# Reading a minibinder interface, change by change

The target, from a DUF4429 domain-containing protein: MGDVLAGFHAVWEFESDSVLIRYERGIRTPKLFQALGERRIPLSALEEVTLTSGRRGTVALRLRPRPGADPLMEAAAGQLPEGSDPYRLVLPAERETLAEYYADELKALLTEAASGPADRYLVAAPEGPMHFKAYDGKASFDGTTVRFRWSWTGASSAKWKAGDRSYPVDGLSGVEWRSPEVFEGHLRLLPREAGGPAGPVQPDQDPAAVVFGLGYGPVHESLPFAAAVLAAVRNRGPAPAAVPTPARRDPADIAERIRHLGELHEAGLLTDEEFSAKKAELLAEL

The starting design, a 66-residue minibinder: SRELQERLRALIRAIRRFFAIHPEIDEVVQETIDEYENETDPKRQRYAIRFLSWALGKAIRAAAAQ

The site centres on a target helix carrying Thr97, Leu98, Glu100, Tyr101, Tyr102 and Asp104. Beside it lie the target's loop residues Glu94 and Arg95 and its N-terminal Met1, Gly2 and Asp3. The binder faces this surface with helix 2, the loop before it, and helix 3.

All structures and binding effects here are computed predictions, not measurements. Each trial is compared with the baseline, the best design up to that point.

## The binder's loop and flanking helices

Trial 1. Does Asp26→Ile hurt predicted binding to the target?

Result: Yes, predicted binding suffers badly. In the binder's loop, Asp26 rests against target Thr97 and hydrogen-bonds to it. Isoleucine's side chain cannot form that bond, which may be why the variant finds no reliable docking position.

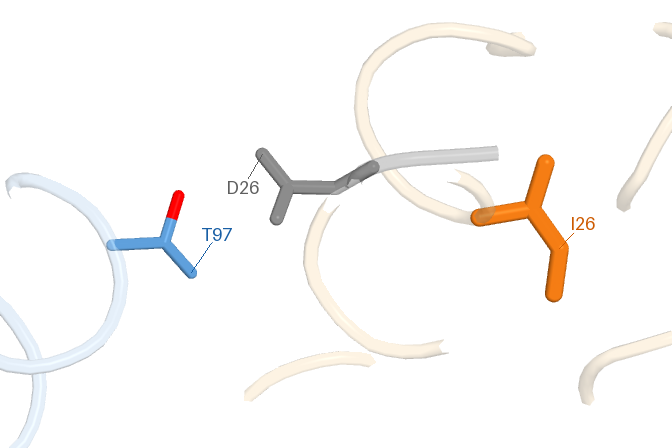
Asp26→Ile near target Thr97, overlaid on the baseline pose, with the old side chain gray, the new one orange and target residues blue. Only one of the repeated predictions is pictured each time, with dashes for its possible hydrogen bonds; the text follows the consensus of the predictions, so the two can differ.

Trial 2. Is Glu31→Arg + Tyr47→Arg a help, a hindrance or neither for modelled binding?

Result: A predicted hindrance. Binder Glu31, in helix 2, forms a salt bridge with target Arg95, while binder Tyr47, in helix 3, just grazes target Asp3, Leu98, Tyr101 and Tyr102. The variant's placement is uncertain. Repulsion from target Arg95 is plausible, but the two changes cannot be judged separately.

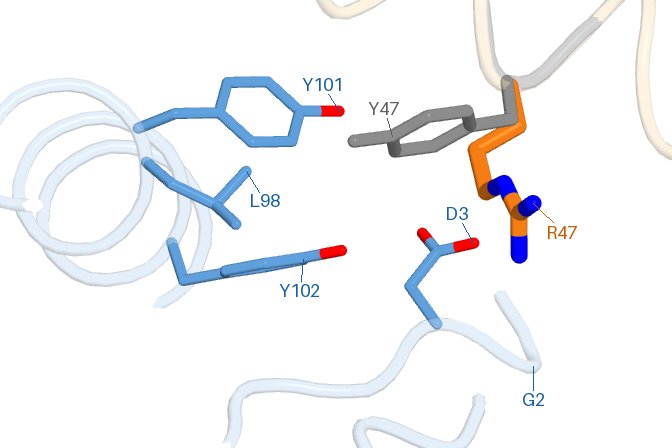
Tyr47→Arg overlaid on the baseline pose, with target Gly2, Asp3, Leu98, Tyr101 and Tyr102.

Trial 3. Does Ala14→Ser give better predicted affinity than the baseline has?

Result: Yes, better predicted affinity. Neither residue at this helix 1 position touches the target consistently. The binder shifts on the target, but the contacts do not explain the gain. Ser14 joins the baseline.

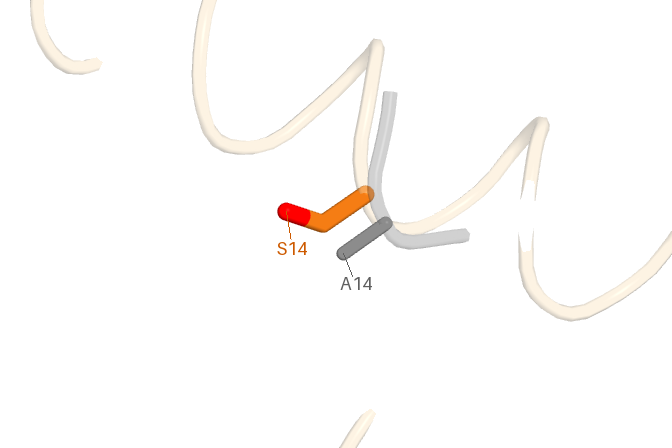
Ala14→Ser, with no target residue close enough to draw.

## Helix 3 and the target helix

Trial 4. Say what Phe51→Ile does to the modelled interaction.

Result: It greatly loosens the modelled interaction. Binder Phe51, in helix 3, lies against target Leu98 and Tyr101, and with isoleucine no dependable arrangement emerges. Isoleucine is also hydrophobic, so the ring's reach and flat face probably matter.

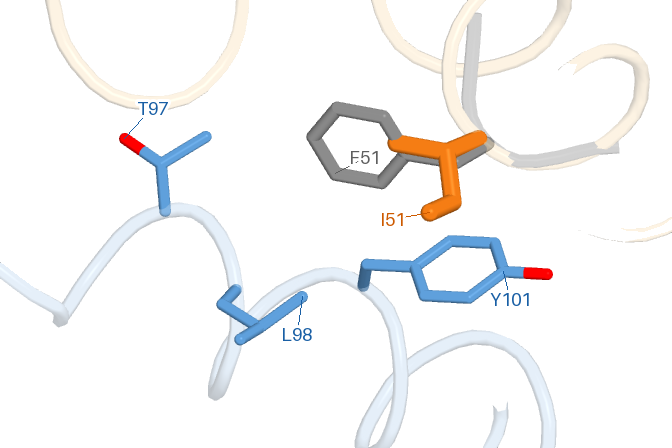
Phe51→Ile overlaid on the baseline pose, with target Thr97, Leu98 and Tyr101.

Trial 5. Does Arg50→Lys weaken or strengthen the binder's predicted grip?

Result: It sharply weakens the predicted grip. Binder Arg50, in helix 3, forms a salt bridge with target Asp3. Lysine pairs with target Glu105 instead, the binder moves, and its Trp54 gains packing against target Asp104. The charge is preserved, which suggests that arginine's longer reach and forked tip suit Asp3 better.

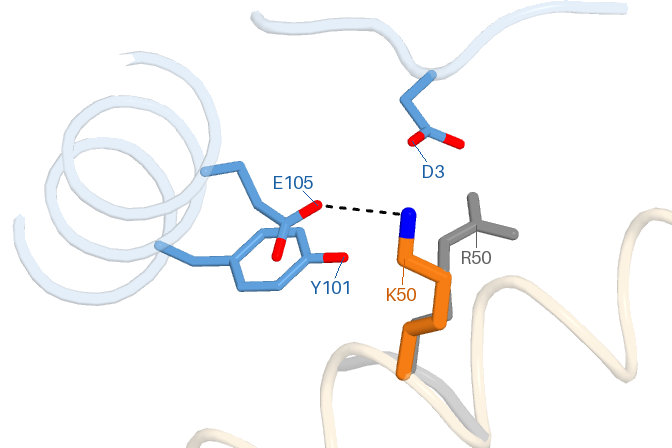
Arg50→Lys with target Asp3, Tyr101 and Glu105.

Trial 6. Is Trp54→Tyr expected to hurt binding?

Result: Yes, expected binding suffers heavily. Binder Trp54, in helix 3, covers target Thr97, Glu100 and Tyr101 and hydrogen-bonds to Asp104. Tyrosine keeps that bond and lies against Glu100, Tyr101 and Asp104, but misses Thr97.

Binder Asp26 and Val28 also lose their packing against target Thr97. In exchange, Val28 meets target Leu98, while Thr97 gains contact with binder Phe51 and a hydrogen bond from binder Lys58. These apparently cannot make up for losing the broad indole ring.

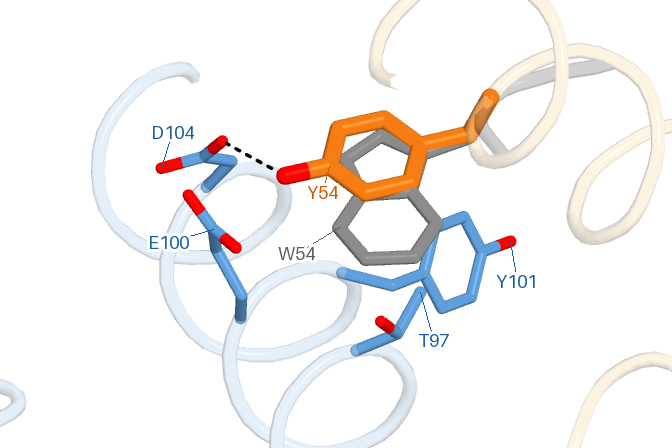
Trp54→Tyr with target Thr97, Glu100, Tyr101 and Asp104, the old binder overlaid on the new pose.

Trial 7. What is the verdict on Trp54→Phe for predicted binding: help, hindrance or neither?

Result: A major predicted hindrance. Phenylalanine touches target Glu100, Tyr101 and Asp104, but lacks tryptophan's Thr97 contact and hydrogen bond. The binder shifts, and its Phe51 meets target Thr97 as its Asp26 and Val28 stop packing there. Binder Arg50 trades target Asp3 for Glu105 and leans on Tyr101. Since tyrosine keeps the hydrogen bond and also fares badly, ring size and shape are the likelier common cause.

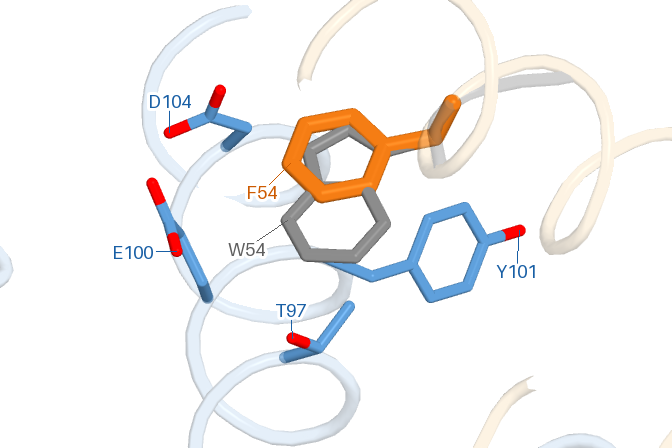
Trp54→Phe with target Thr97, Glu100, Tyr101 and Asp104, the old binder overlaid on the new pose.

## Where the target's N-terminus meets its helix

Trial 8. Does Arg44→Leu improve on the baseline's computed affinity?

Result: No, computed affinity is far poorer. Binder Arg44, in helix 3, has no lasting target contact, yet the leucine variant cannot be placed reliably. The contacts leave this loss unexplained.

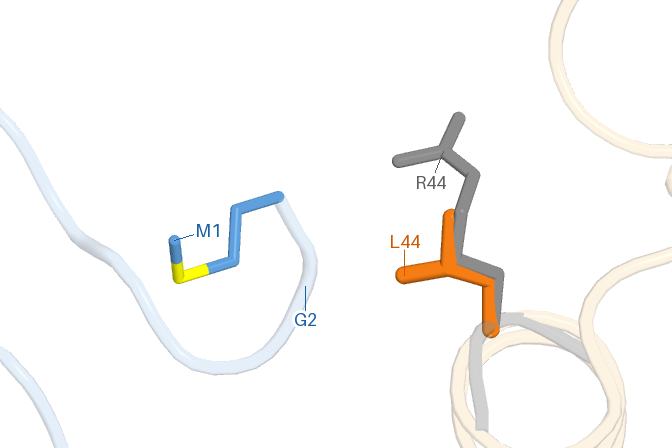
Arg44→Leu overlaid on the baseline pose, with target Met1 and Gly2.

Trial 9. What does Arg50→Gln do to the predicted interaction?

Result: It loosens the predicted interaction severely. Glutamine is polar but neutral, so it cannot reproduce arginine's salt bridge to target Asp3. That loss probably contributes to the absence of a well-defined complex.

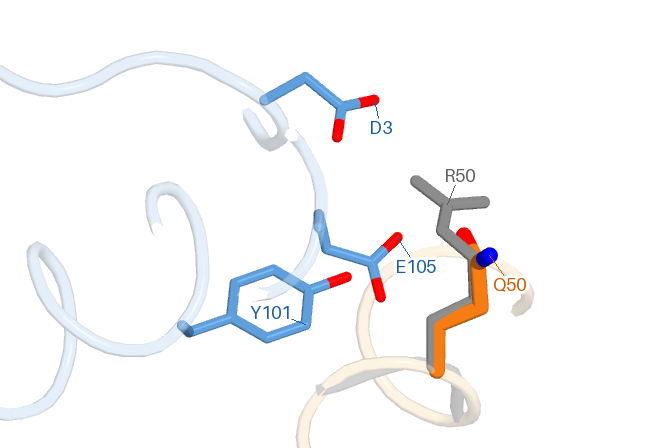
Arg50→Gln overlaid on the baseline pose, with target Asp3, Tyr101 and Glu105.

Trial 10. Does Arg44→Leu + Phe51→Arg strengthen or weaken the modelled grip?

Result: It greatly weakens the modelled grip, leaving the docking unresolved. A charged side chain replaces the ring that lies against target Leu98 and Tyr101, plausibly a poor match. However, Arg44→Leu is very damaging alone, so the share owed to Phe51→Arg is unknown.

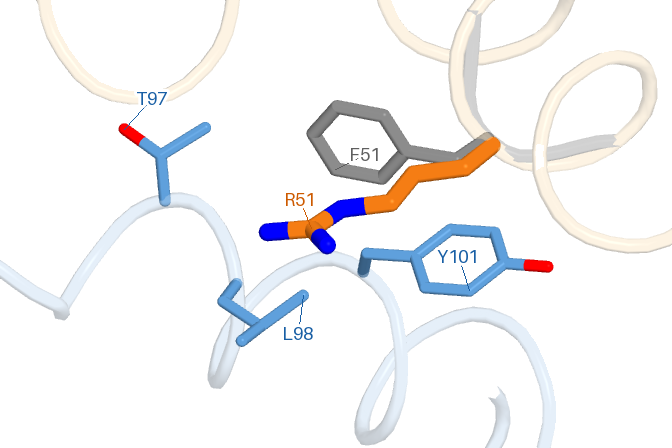
Phe51→Arg overlaid on the baseline pose, with target Thr97, Leu98 and Tyr101.

Trial 11. Does Phe51→Val harm computed binding?

Result: Yes, computed binding drops steeply, and no trustworthy pose appears. Like isoleucine, valine branches near the backbone and probably cannot span target Leu98 and Tyr101 as the phenyl ring does.

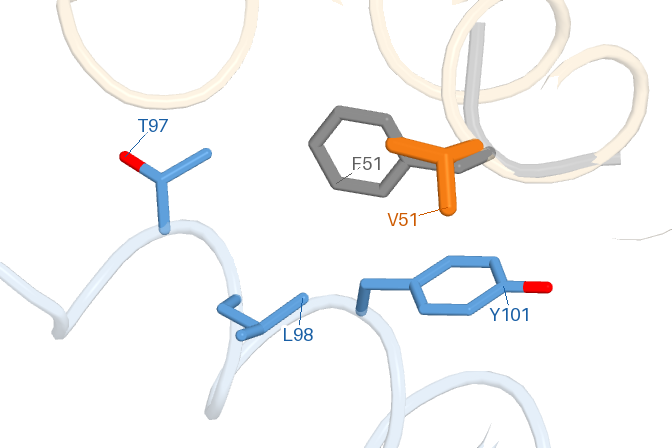
Phe51→Val overlaid on the baseline pose, with target Thr97, Leu98 and Tyr101.

Trial 12. Is Arg9→Pro + Arg50→Lys predicted to help binding, hinder it or do neither?

Result: It is predicted to hinder binding greatly, and the binder's position becomes uncertain. Binder Arg9 has no consistent target contact, though proline there could disrupt helix 1. Arg50→Lys alone already loses the bridge to target Asp3 and does much worse, so proline need not be responsible.

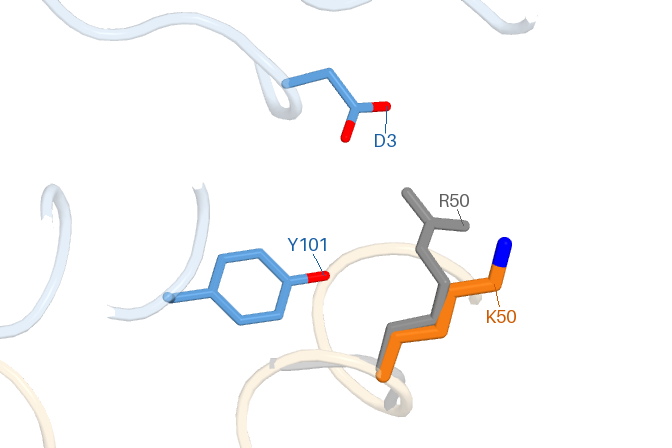
Arg50→Lys overlaid on the baseline pose, with target Asp3 and Tyr101.

Trial 13. Does Tyr47→Trp give better expected affinity than the baseline has?

Result: Yes, better expected affinity. In this baseline, binder Tyr47 rests against target Asp3. Tryptophan spreads across target Gly2, Asp3 and Leu98 and hydrogen-bonds to Tyr102 and the Gly2 backbone. The pose adjusts, adding packing of binder Phe51 against target Thr97 and of binder Trp54 against target Asp104. The larger ring seems to help by engaging the target's N-terminus and helix together. Trp47 joins Ser14 in the baseline.

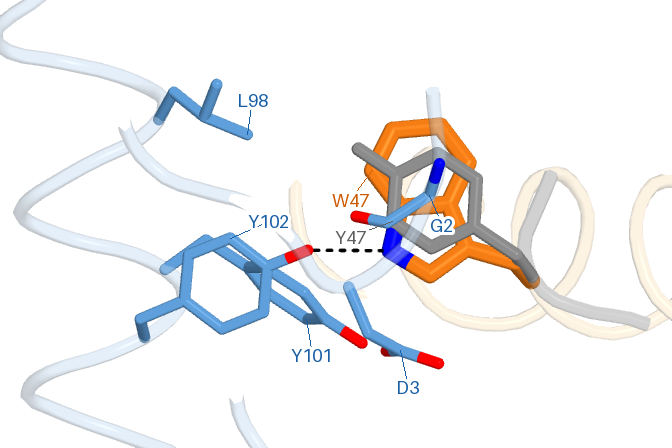
Tyr47→Trp with target Gly2, Asp3, Leu98, Tyr101 and Tyr102.

## Around and behind the contact face

Trial 14. Say how Pro23→Gly affects the computed interaction.

Result: The computed interaction holds about steady. Glycine is much more flexible than proline, but neither keeps contact with the target from this binder loop position. The baseline retains Pro23.

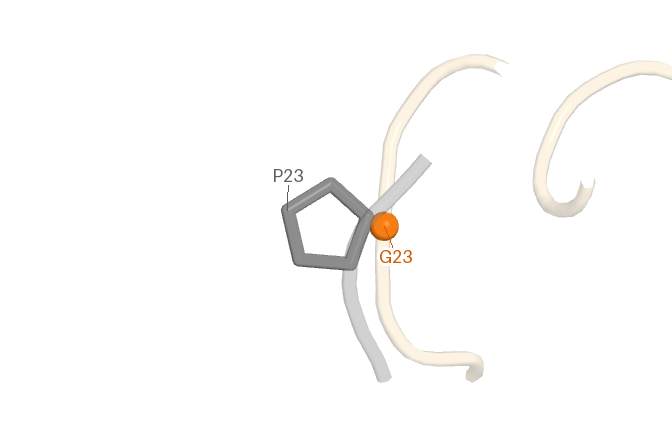
Pro23→Gly, with no target residue close enough to draw.

Trial 15. Is the predicted grip weaker or stronger with Arg50→Val?

Result: The predicted grip is far weaker. Valine touches target Tyr101, but the salt bridge to target Asp3 is gone. The binder shifts and its Phe51 leaves target Leu98. As with lysine and glutamine, losing the Asp3 pairing is the likely cost.

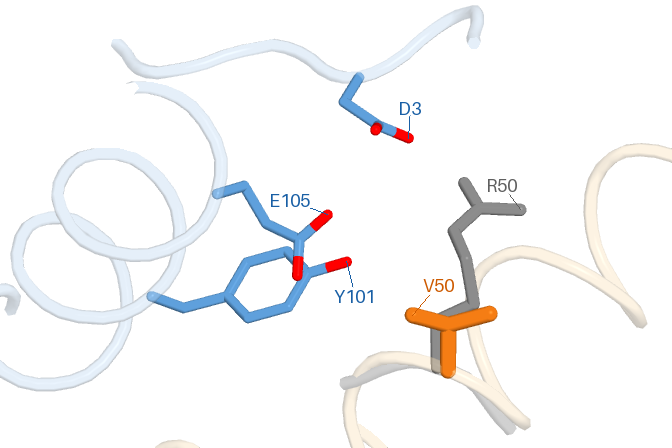
Arg50→Val with target Asp3, Tyr101 and Glu105.

Trial 16. Does Glu24→Pro + Thr32→Val hurt modelled binding?

Result: No, it helps modelled binding. Binder positions 24, in the loop, and 32, in helix 2, make no sustained target contact before or after. The pose moves and binder Phe51 loses its contact with target Thr97, which does not explain the gain. Proline might stiffen the loop and valine might improve internal packing, but neither is tested alone. Both enter the baseline.

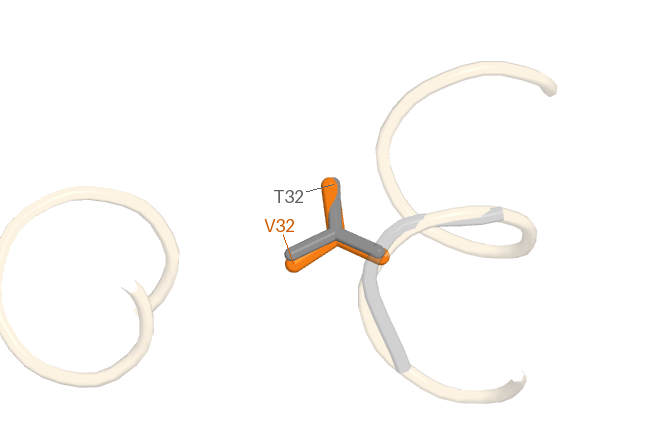
Thr32→Val, with no target residue close enough to draw.

## The whole interface

The best design carries Ala14→Ser + Glu24→Pro + Thr32→Val + Tyr47→Trp. It is predicted to bind far better than the starting design, and its interface is modelled with confidence.

Its sequence: SRELQERLRALIRSIRRFFAIHPPIDEVVQEVIDEYENETDPKRQRWAIRFLSWALGKAIRAAAAQ

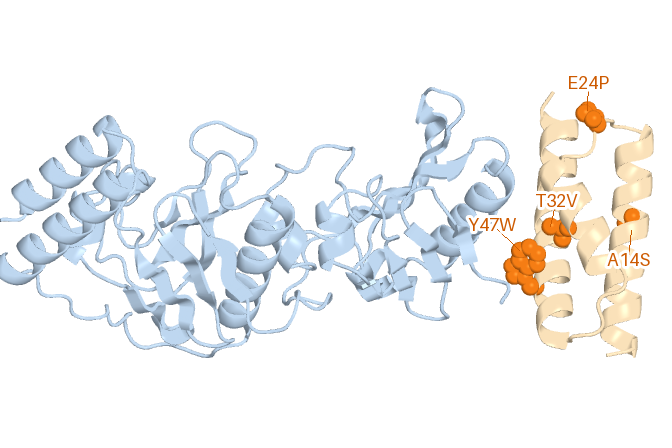
The final complex, with the target pale blue, the binder pale orange and side chains that differ from the start as orange spheres.

The predictions favor a row of large aromatic side chains on binder helix 3. Trp47 lies against target Gly2 and Leu98 and hydrogen-bonds to the Gly2 backbone and Tyr102. Phe51 covers target Leu98 and Tyr101. Trp54 spans target Thr97, Glu100, Tyr101 and Asp104, hydrogen-bonding to the last.

Around this row, they favor binder Arg50 paired with target Asp3, and binder Asp26 hydrogen-bonded to target Thr97. Binder Val28 also touches Thr97, and binder Glu31 and Lys58 form salt bridges with target Arg95 and Glu100 respectively, though none of these three is changed alone. Away from the contacts, the predictions favor Ser14, the Pro24 and Val32 pair, and keeping Arg44 over leucine.

They argue against smaller rings at binder position 54, branched aliphatic side chains at 51, isoleucine at 26, and every replacement tried for Arg50, even lysine with its matching charge.